Antibody replacements against a Turicibacter acetyltransferase

The target is a GNAT family acetyltransferase from Turicibacter: MLQVVNIKQSPIGTEKAIQYIQNVWNHQNQVSQFYDEICHLSLAGDSLNDFYVLVNDEKIIGCCGLIKNDVLKKADRYPWITSLYIDEVYRGRNYGQLLMNHVIHRAQLLGYPKVYLTTGKTDYYRRHGWRELESDLNEKTNKIYYKKLTEQR

The starting antibody Fv, with heavy and light chains each numbered sequentially: VH: QVQLQQSGAELAKPGASVNLSCKASGYTFDYPRDHWVKQRPGQGLEWIGYIWDSIDFVSYNQQFKDKATLTADKSSSTAYMQLSRLTYEDSSVYYCARDPFDYETSQFLMRVWGTGTTVTVSS VL: DVLMTQIPLSLPVSLGDQASISCRSSQNLLLASGNTYLEWYLQKPGQSPKLLIYKVSNRFSGVPDRFSGSGSGTDFTLKISRVEAEDLGVYYCFQNTGPIKTFGSGTKLEIK

Co-folded model of the target and the binder:
Amino acid sequence: MLQVVNIKQSPIGTEKAIQYIQNVWNHQNQVSQFYDEICHLSLAGDSLNDFYVLVNDEKIIGCCGLIKNDVLKKADRYPWITSLYIDEVYRGRNYGQLLMNHVIHRAQLLGYPKVYLTTGKTDYYRRHGWRELESDLNEKTNKIYYKKLTEQR
Amino acid sequence: QVQLQQSGAELAKPGASVNLSCKASGYTFDYPRDHWVKQRPGQGLEWIGYIWDSIDFVSYNQQFKDKATLTADKSSSTAYMQLSRLTYEDSSVYYCARDPFDYETSQFLMRVWGTGTTVTVSS
Amino acid sequence: DVLMTQIPLSLPVSLGDQASISCRSSQNLLLASGNTYLEWYLQKPGQSPKLLIYKVSNRFSGVPDRFSGSGSGTDFTLKISRVEAEDLGVYYCFQNTGPIKTFGSGTKLEIK
């Protein structure tokens, strides 16, 4: 069955889940020791850095992360949604949104007032309730978006 | 340019504890990681651990988990290591090192080192 | 923890000689990301260590081209094509793969 699980509860084991995520970074030319290392840190029981996989039966078909701070971003903006990926053959089925919703809910449960991400898909996020933040001058094609998580009356 | 200033030499008795400090000055990253390295006289380097304060994480070499406690004070750019239940084997020079993320290499590199603090444990 | 073993422990040389230092890890250091975070450091007497090589074979800024690193998986080598007096000291390999890091045992490069 289709489910989103923390890599610690992966049905094929944590090592395979970490390898999947590392392969995603490699294929996307996003290779960085920051991500290689922080993914392993998510195995700590009291970690504030979580990685999730989308599992169909016993096959991982996607991933997403929620990290407290990204060393490549300003320290006053946290947490970050990172490494969102769906296997090409499973795209177009709203599975990315399924992962995203899980991670947003996790950020709410942890009490964060906002959640951040960086993307080049500006039209999609604007239409789905994300607000654009003025980006640093170093990000020419990607923009920073945030979503407020505070309860409204 | 980052420089690391370590606290002065320590003389302690077996069973006691000592606190070592490592203060960064000059240019600093927003997300410092501070490593600690032990070197006994005439011996090799032993990695003790690091503190990655910005993500509330500390990593220890297994051999030092019950010996060392790493903390940091972001406001003063100072990292600390407490060594507890000292024995004669704890007599060493202790280095701190900072590994700023390098965008060219895409990794953390220990390229900034303190000059070391000598701890002597004797009765 | 990953155990890092160096040979030899002591390497006496004459100036101008080629030197070769081996480092072996107890675990494969190749990550699925394609990276191998294997580094080499030099510590001269009375000094703090200095970075020479990162990611197996890349020289850090300012390191002379007579230094070269090679290897993969569990076996790594540092070579110095023509030893100069400033190269004397203790060489350490260092695995920087995960949250727990490990230095090798060290190799002392000294004059015969």

All structures and effects described here are unverified predictions from a structural model.

Step 1. Heavy Tyr103 and Phe108, in CDR-H3, rest on target Leu72 and Gln33/Phe34 respectively, while light Ser33, in CDR-L1, hydrogen-bonds to target Asp36. Do heavy Y103M, heavy F108W and light S33R make the binder less sticky than the template (the best design so far)?

Result: No, it is predicted to be about equally sticky, so the starting design stays. Heavy Trp108 keeps the old contacts, and light Arg33 pairs with target Asp36 and bonds to Asn26. Heavy Met103 lets go of target Leu72, however, so gains and losses may cancel.

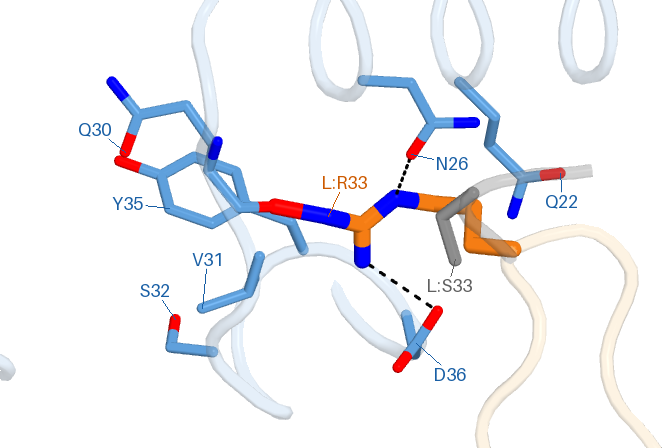
Light S33R near target Asn26 and Asp36, with the old side chain gray, the new one orange and target residues blue. Dashes in these pictures mark polar contacts in a single prediction; the text follows the consensus of the predictions, so the two can differ.

Step 2. Heavy Glu104 has no steady partner, light Ala32 touches target Gln19 and Gln22, and light Asn96, in CDR-L3, bonds to target Gln33. True or false: heavy E104K with light A32S and N96S would boost affinity.

Result: False; predicted affinity stays level, and the template stands. Light Ser32 loses target Gln22, but light Ser96 preserves the bonds to Gln33. Heavy Lys104 also finds no partner, which probably explains why reversing the charge is tolerated.

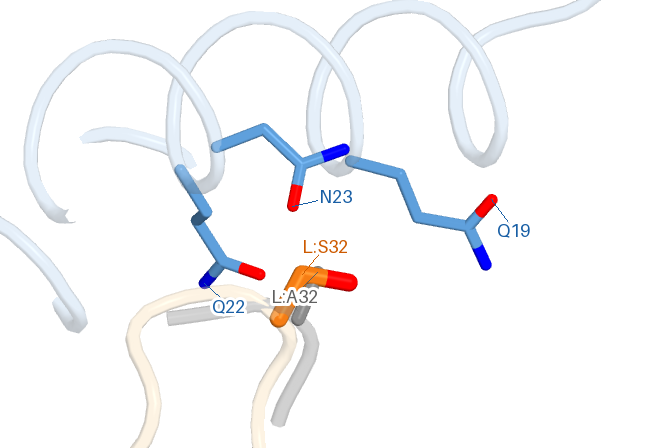
Light A32S beside target Gln19 and Gln22.

Step 3. Light Leu31, in CDR-L1, leans on target Asp36. Does light L31A enhance binding?

Result: No, modelled binding is essentially unaltered, and the replacement is not kept. Alanine still reaches target Asp36, suggesting that leucine's greasy bulk adds little beside a charged residue.

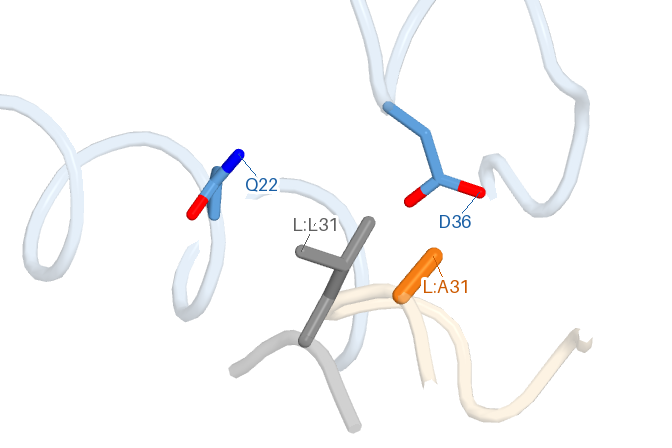
Light L31A near target Gln22 and Asp36.

Step 4. In CDR-H1, heavy Tyr31 lies against the target's Val71–Ala75 loop and hydrogen-bonds to its backbone, while heavy Arg33 forms a salt bridge with target Glu37. Does heavy Y31F with R33I lose or gain affinity?

Result: It loses predicted affinity and is dropped. Phenylalanine keeps the packing without the hydrogen bonds, and isoleucine makes no steady contact. The broken salt bridge is a plausible cause, though neither replacement is tested alone.

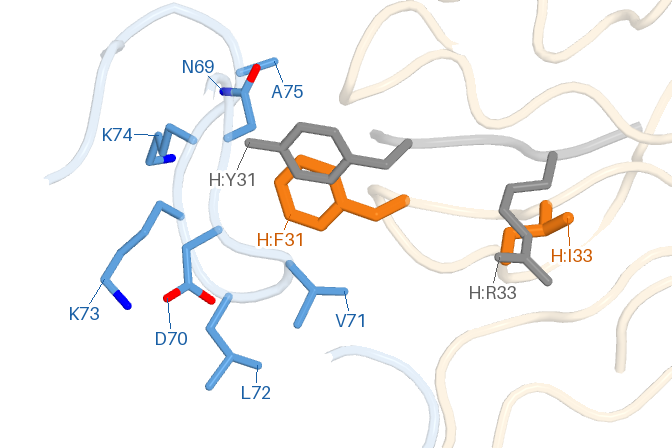
Heavy Y31F and R33I, with the target's Asn69–Ala75 stretch.

Step 5. Heavy Ser106 touches target Ser32 and pairs backbones with Gln33. Light Ser33 and Tyr37 bond to target Asp36, and the tyrosine also holds Gln33. With heavy S106T, light S33T and light Y37V, is the binder less sticky?

Result: Yes, it is less sticky in the model, so the template stays. Light Thr33 touches target Gln22 instead of Asp36, while heavy Thr106 and light Val37 only graze Gln33. Loosening the hold on this helix from both chains probably explains the loss.

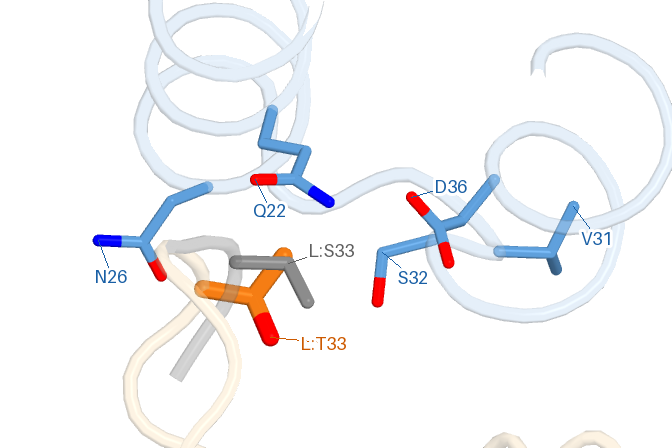
Light S33T among target Gln22, Asn26 and Asp36.

Step 6. Heavy Tyr31 again holds the target's Val71–Ala75 loop, and light Ser33 bonds to Asp36. True or false: heavy Y31R with light S33L would raise affinity.

Result: False; computed affinity holds level, and neither is kept. Heavy Arg31 supplies its own packing and hydrogen bonds to the loop. Light Leu33 trades the bond to target Asp36 for contact with Gln22 and Asn26, so that bond looks dispensable.

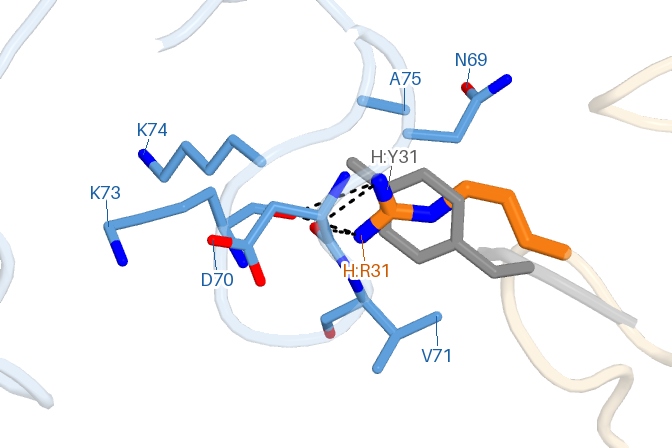
Heavy Y31R beside target Asp70, Val71 and Lys73.

Step 7. Heavy Phe57, in CDR-H2, covers target Leu41 and Ala44. Light Asn96 bonds to target Gln33, and light Pro99, in CDR-L3, touches His40 and Leu41. Do heavy F57H, light N96S and light P99L enhance binding?

Result: No, predicted binding is about the same, leaving the template in place. Heavy His57 keeps target Leu41 but loses Ala44. Both light replacements reproduce the old contacts, consistent with the small net effect.

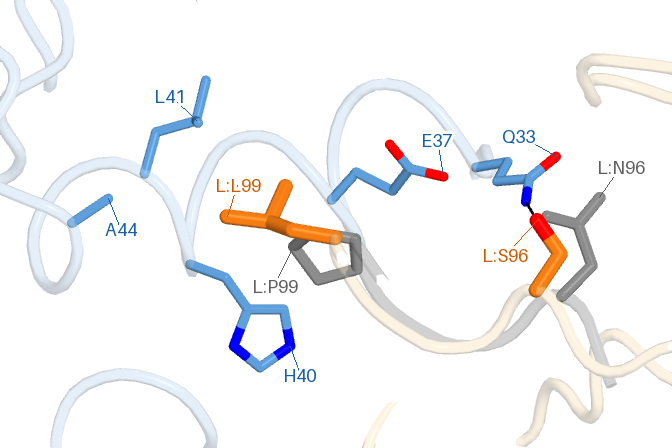
Light P99L and N96S near target Gln33, His40 and Leu41.

Step 8. Heavy Tyr31 meets the target's Val71–Ala75 loop, heavy Ser106 its Ser32 and Gln33, and light Pro99 its His40 and Leu41. Is affinity lost or gained with heavy Y31N, heavy S106D and light P99L?

Result: Neither, the model suggests, and nothing is carried forward. Heavy Asn31 trades the tyrosine's contacts for a bond to target Asn69, heavy Asp106 retains the backbone pairing, and light Leu99 touches only Leu41. The contacts do not explain why so much lost packing is tolerated.

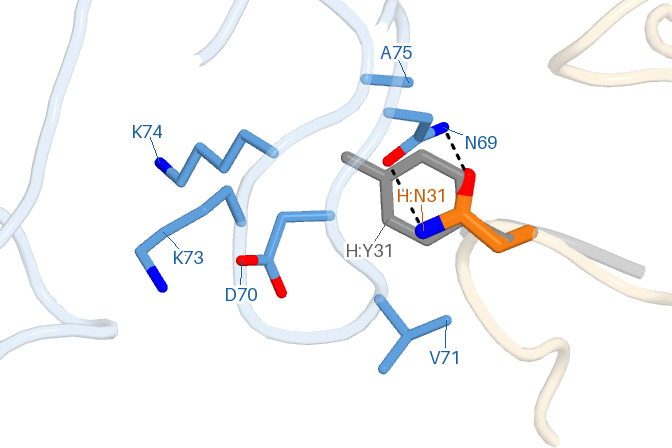
Heavy Y31N near target Asn69 and Val71.

Step 9. Heavy Trp52, in CDR-H2, sits on target Phe34 and Leu41, and heavy Tyr31 on the Val71–Ala75 loop. Do heavy Y31I and W52V make the binder less sticky?

Result: No, it is expected to be about as sticky, and the template is unchanged. Isoleucine keeps only target Val71, and valine has no steady partner. These shrinking contacts leave the level outcome unexplained.

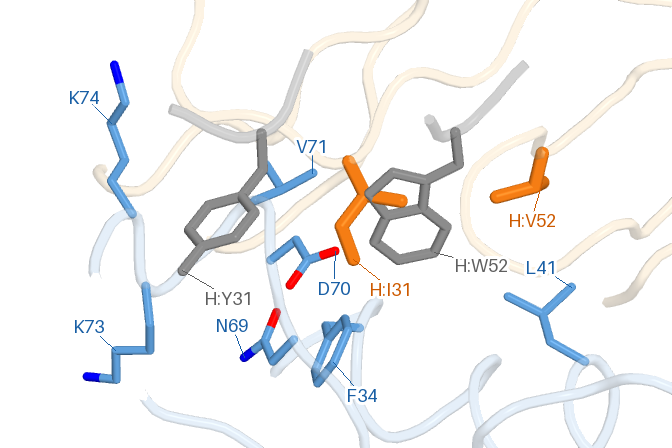
Heavy Y31I and W52V, with target Phe34, Leu41 and Val71.

Step 10. Heavy Ile55, in CDR-H2, only brushes target Ile38, Leu41, Asn49, Lys68 and Asn69. Heavy Tyr103 rests on target Leu72, and light Leu31 on Asp36. True or false: heavy I55E, heavy Y103R and light L31A would boost affinity.

Result: True, predicted affinity goes up, and all three enter the template. Heavy Glu55 lies against target Ile38 and hydrogen-bonds to Asn49 and Asn69, whose amides suit a carboxylate. Heavy Arg103 keeps target Leu72 and adds a bond to its backbone, while light Ala31 has no steady contact. Since L31A alone was neutral, the heavy pair is the likelier source.

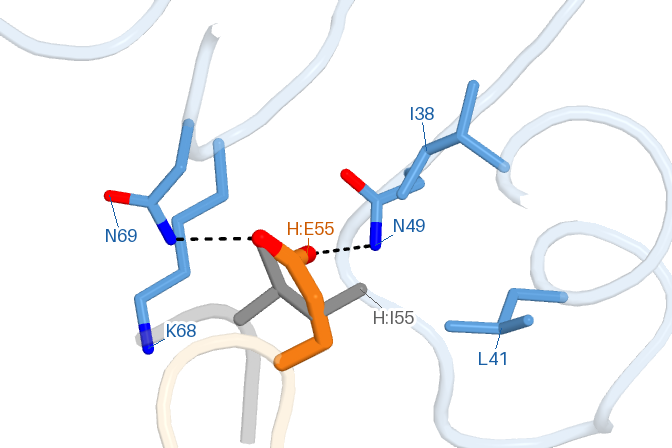
Heavy I55E among target Ile38, Asn49 and Asn69.

Step 11. Heavy Tyr31 now lies along the target's Asn69–Ala75 loop, bonding to its backbone, and heavy Phe57 touches Leu41. Does heavy Y31F with F57Y enhance binding?

Result: Yes, it enhances modelled binding, and both are carried forward. Heavy Phe31 rests on target Asn69, Val71 and Ala75 without hydrogen bonds, and heavy Tyr57 keeps Leu41. The contacts neither explain the gain nor assign the credit, but they make R33I the stronger suspect in step 4.

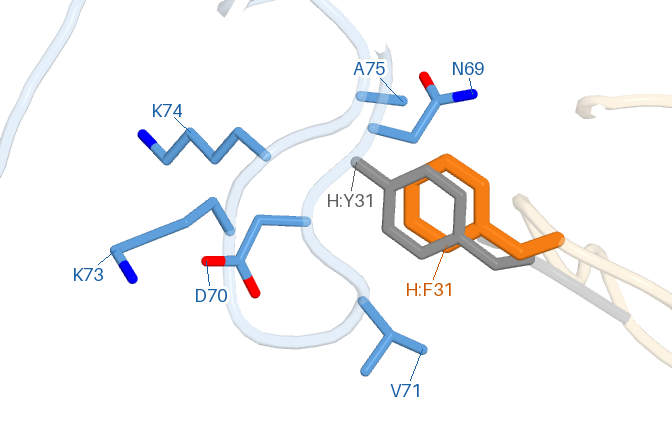
Heavy Y31F against target Asn69, Val71 and Ala75.

Step 12. Heavy Phe31 covers target Asn69, Val71 and Ala75. Does heavy F31N lose or gain affinity relative to the template?

Result: It loses computed affinity, so phenylalanine stays. The small, polar asparagine leaves target Val71 and hardly reaches the other two. Packing here seems to matter in this template, although asparagine was tolerated in step 8, where other replacements may have masked its cost.

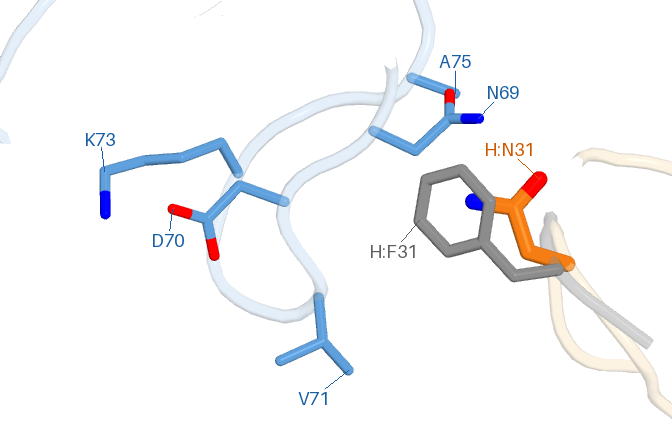
Heavy F31N near target Asn69, Val71 and Ala75.

Step 13. Light Pro99 now touches only target His40. With light P99L alone, does the binder become less sticky?

Result: No, it is predicted to become stickier, and leucine joins the template. It spans target Glu37, His40 and Leu41, probably covering more of the helix than proline can. Steps 7 and 8 showed no such gain, perhaps because of their other replacements or their earlier template.

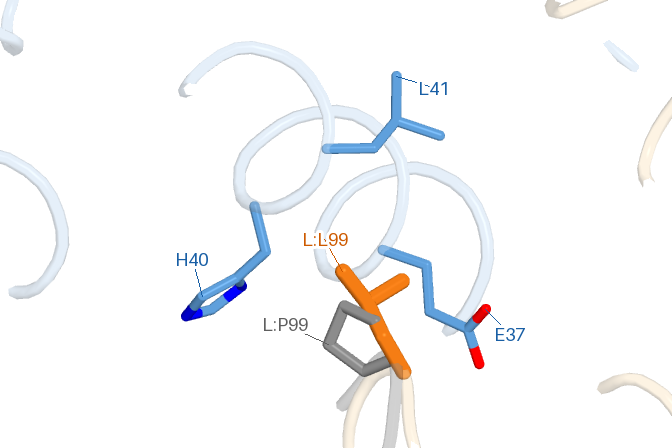
Light P99L against target Glu37, His40 and Leu41.

Step 14. Heavy Arg103 rests on target Leu72 and bonds to its backbone. True or false: heavy R103K would boost affinity.

Result: False; expected affinity stays level, and arginine remains. Lysine keeps the packing but loses the hydrogen bond, which therefore seems to contribute little.

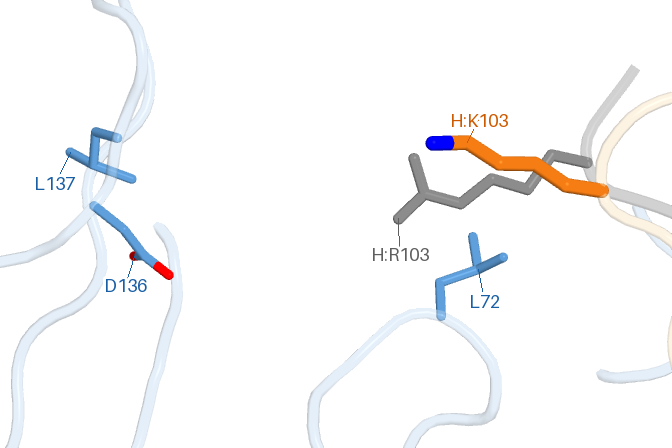
Heavy R103K near target Leu72 and Leu137.

Step 15. With heavy Arg103 still holding target Leu72, does heavy R103F enhance binding?

Result: No, predicted binding is about unaltered, and the template stands. The ring touches target Val71 and Leu72, while heavy Phe101 loses Leu72. Positive charge appears unnecessary at this position.

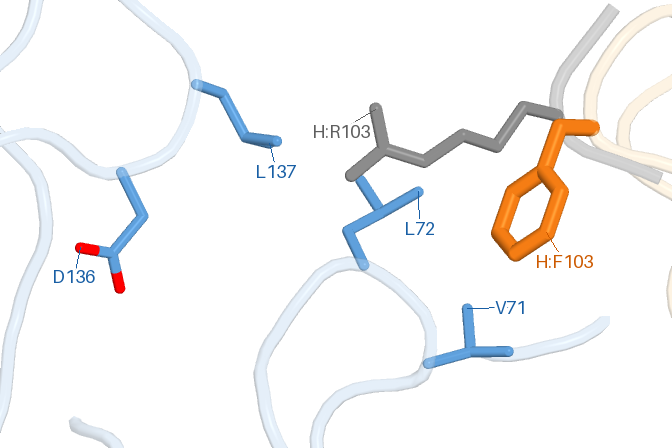
Heavy R103F beside target Val71 and Leu72.

Step 16. Heavy Arg33 forms a salt bridge with target Glu37, heavy Tyr50 in CDR-H2 hydrogen-bonds to it, and light Leu99 covers Glu37, His40 and Leu41. Do heavy R33Y, heavy Y50K and light L99Y lose or gain affinity?

Result: They lose a great deal of predicted affinity and are discarded. Heavy Lys50 pairs with target Glu37, but heavy Tyr33 only skims Leu41, and light Tyr99 keeps just His40 and Leu41. The binder shifts, pulling heavy Trp52 off target Ile38 and Leu41. Moving the positive charge apparently fails to preserve the fit, though no single replacement can be blamed.

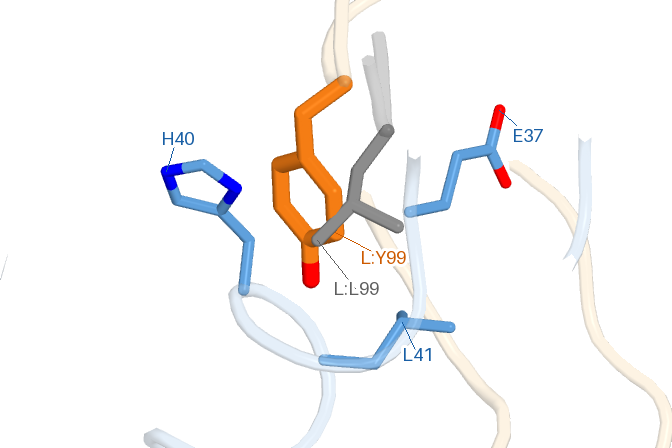
Light L99Y near target Glu37, His40 and Leu41.

The best design is the template from step 13, carrying heavy Y31F, I55E, F57Y and Y103R with light L31A and P99L. It is predicted to bind far better than the start, with a confidently modelled interface: VH: QVQLQQSGAELAKPGASVNLSCKASGYTFDFPRDHWVKQRPGQGLEWIGYIWDSEDYVSYNQQFKDKATLTADKSSSTAYMQLSRLTYEDSSVYYCARDPFDRETSQFLMRVWGTGTTVTVSS VL: DVLMTQIPLSLPVSLGDQASISCRSSQNLLAASGNTYLEWYLQKPGQSPKLLIYKVSNRFSGVPDRFSGSGSGTDFTLKISRVEAEDLGVYYCFQNTGLIKTFGSGTKLEIK

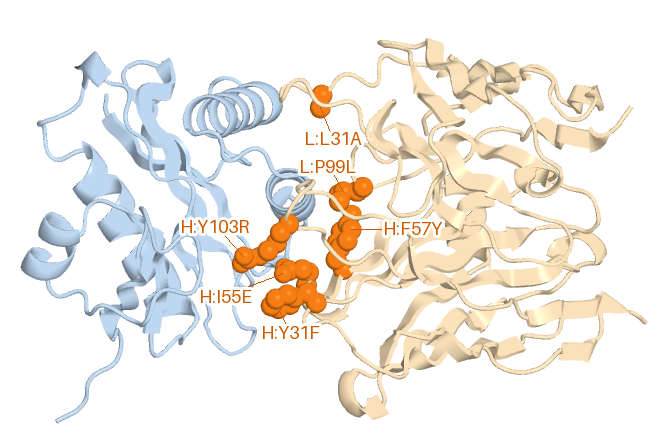
The final complex, with the target pale blue, the binder pale orange and side chains that differ from the start as orange spheres.

What does this target want? The predictions favor a firm hold on its Gln33–Leu41 helix. Target Glu37 takes positive charges from heavy Arg33 and light Lys101, plus a hydrogen bond from heavy Tyr50. Target Gln33 is held by heavy residues 106–108, largely through backbone bonds, and by light Tyr37 and Asn96. The helix's nonpolar face takes light Leu99 and the rings of heavy Trp52, Tyr57 and Phe108, although losing the tryptophan was tolerated once.

On the neighboring target loops, the predictions favor a bulky side chain such as phenylalanine at heavy 31, and the improved designs place heavy Glu55 between target Asn49 and Asn69. Heavy 103 accepts arginine, lysine or phenylalanine against target Leu72. They disfavor asparagine at heavy 31 in the improved template, and combinations that remove heavy Arg33 or loosen the hold on target Gln33.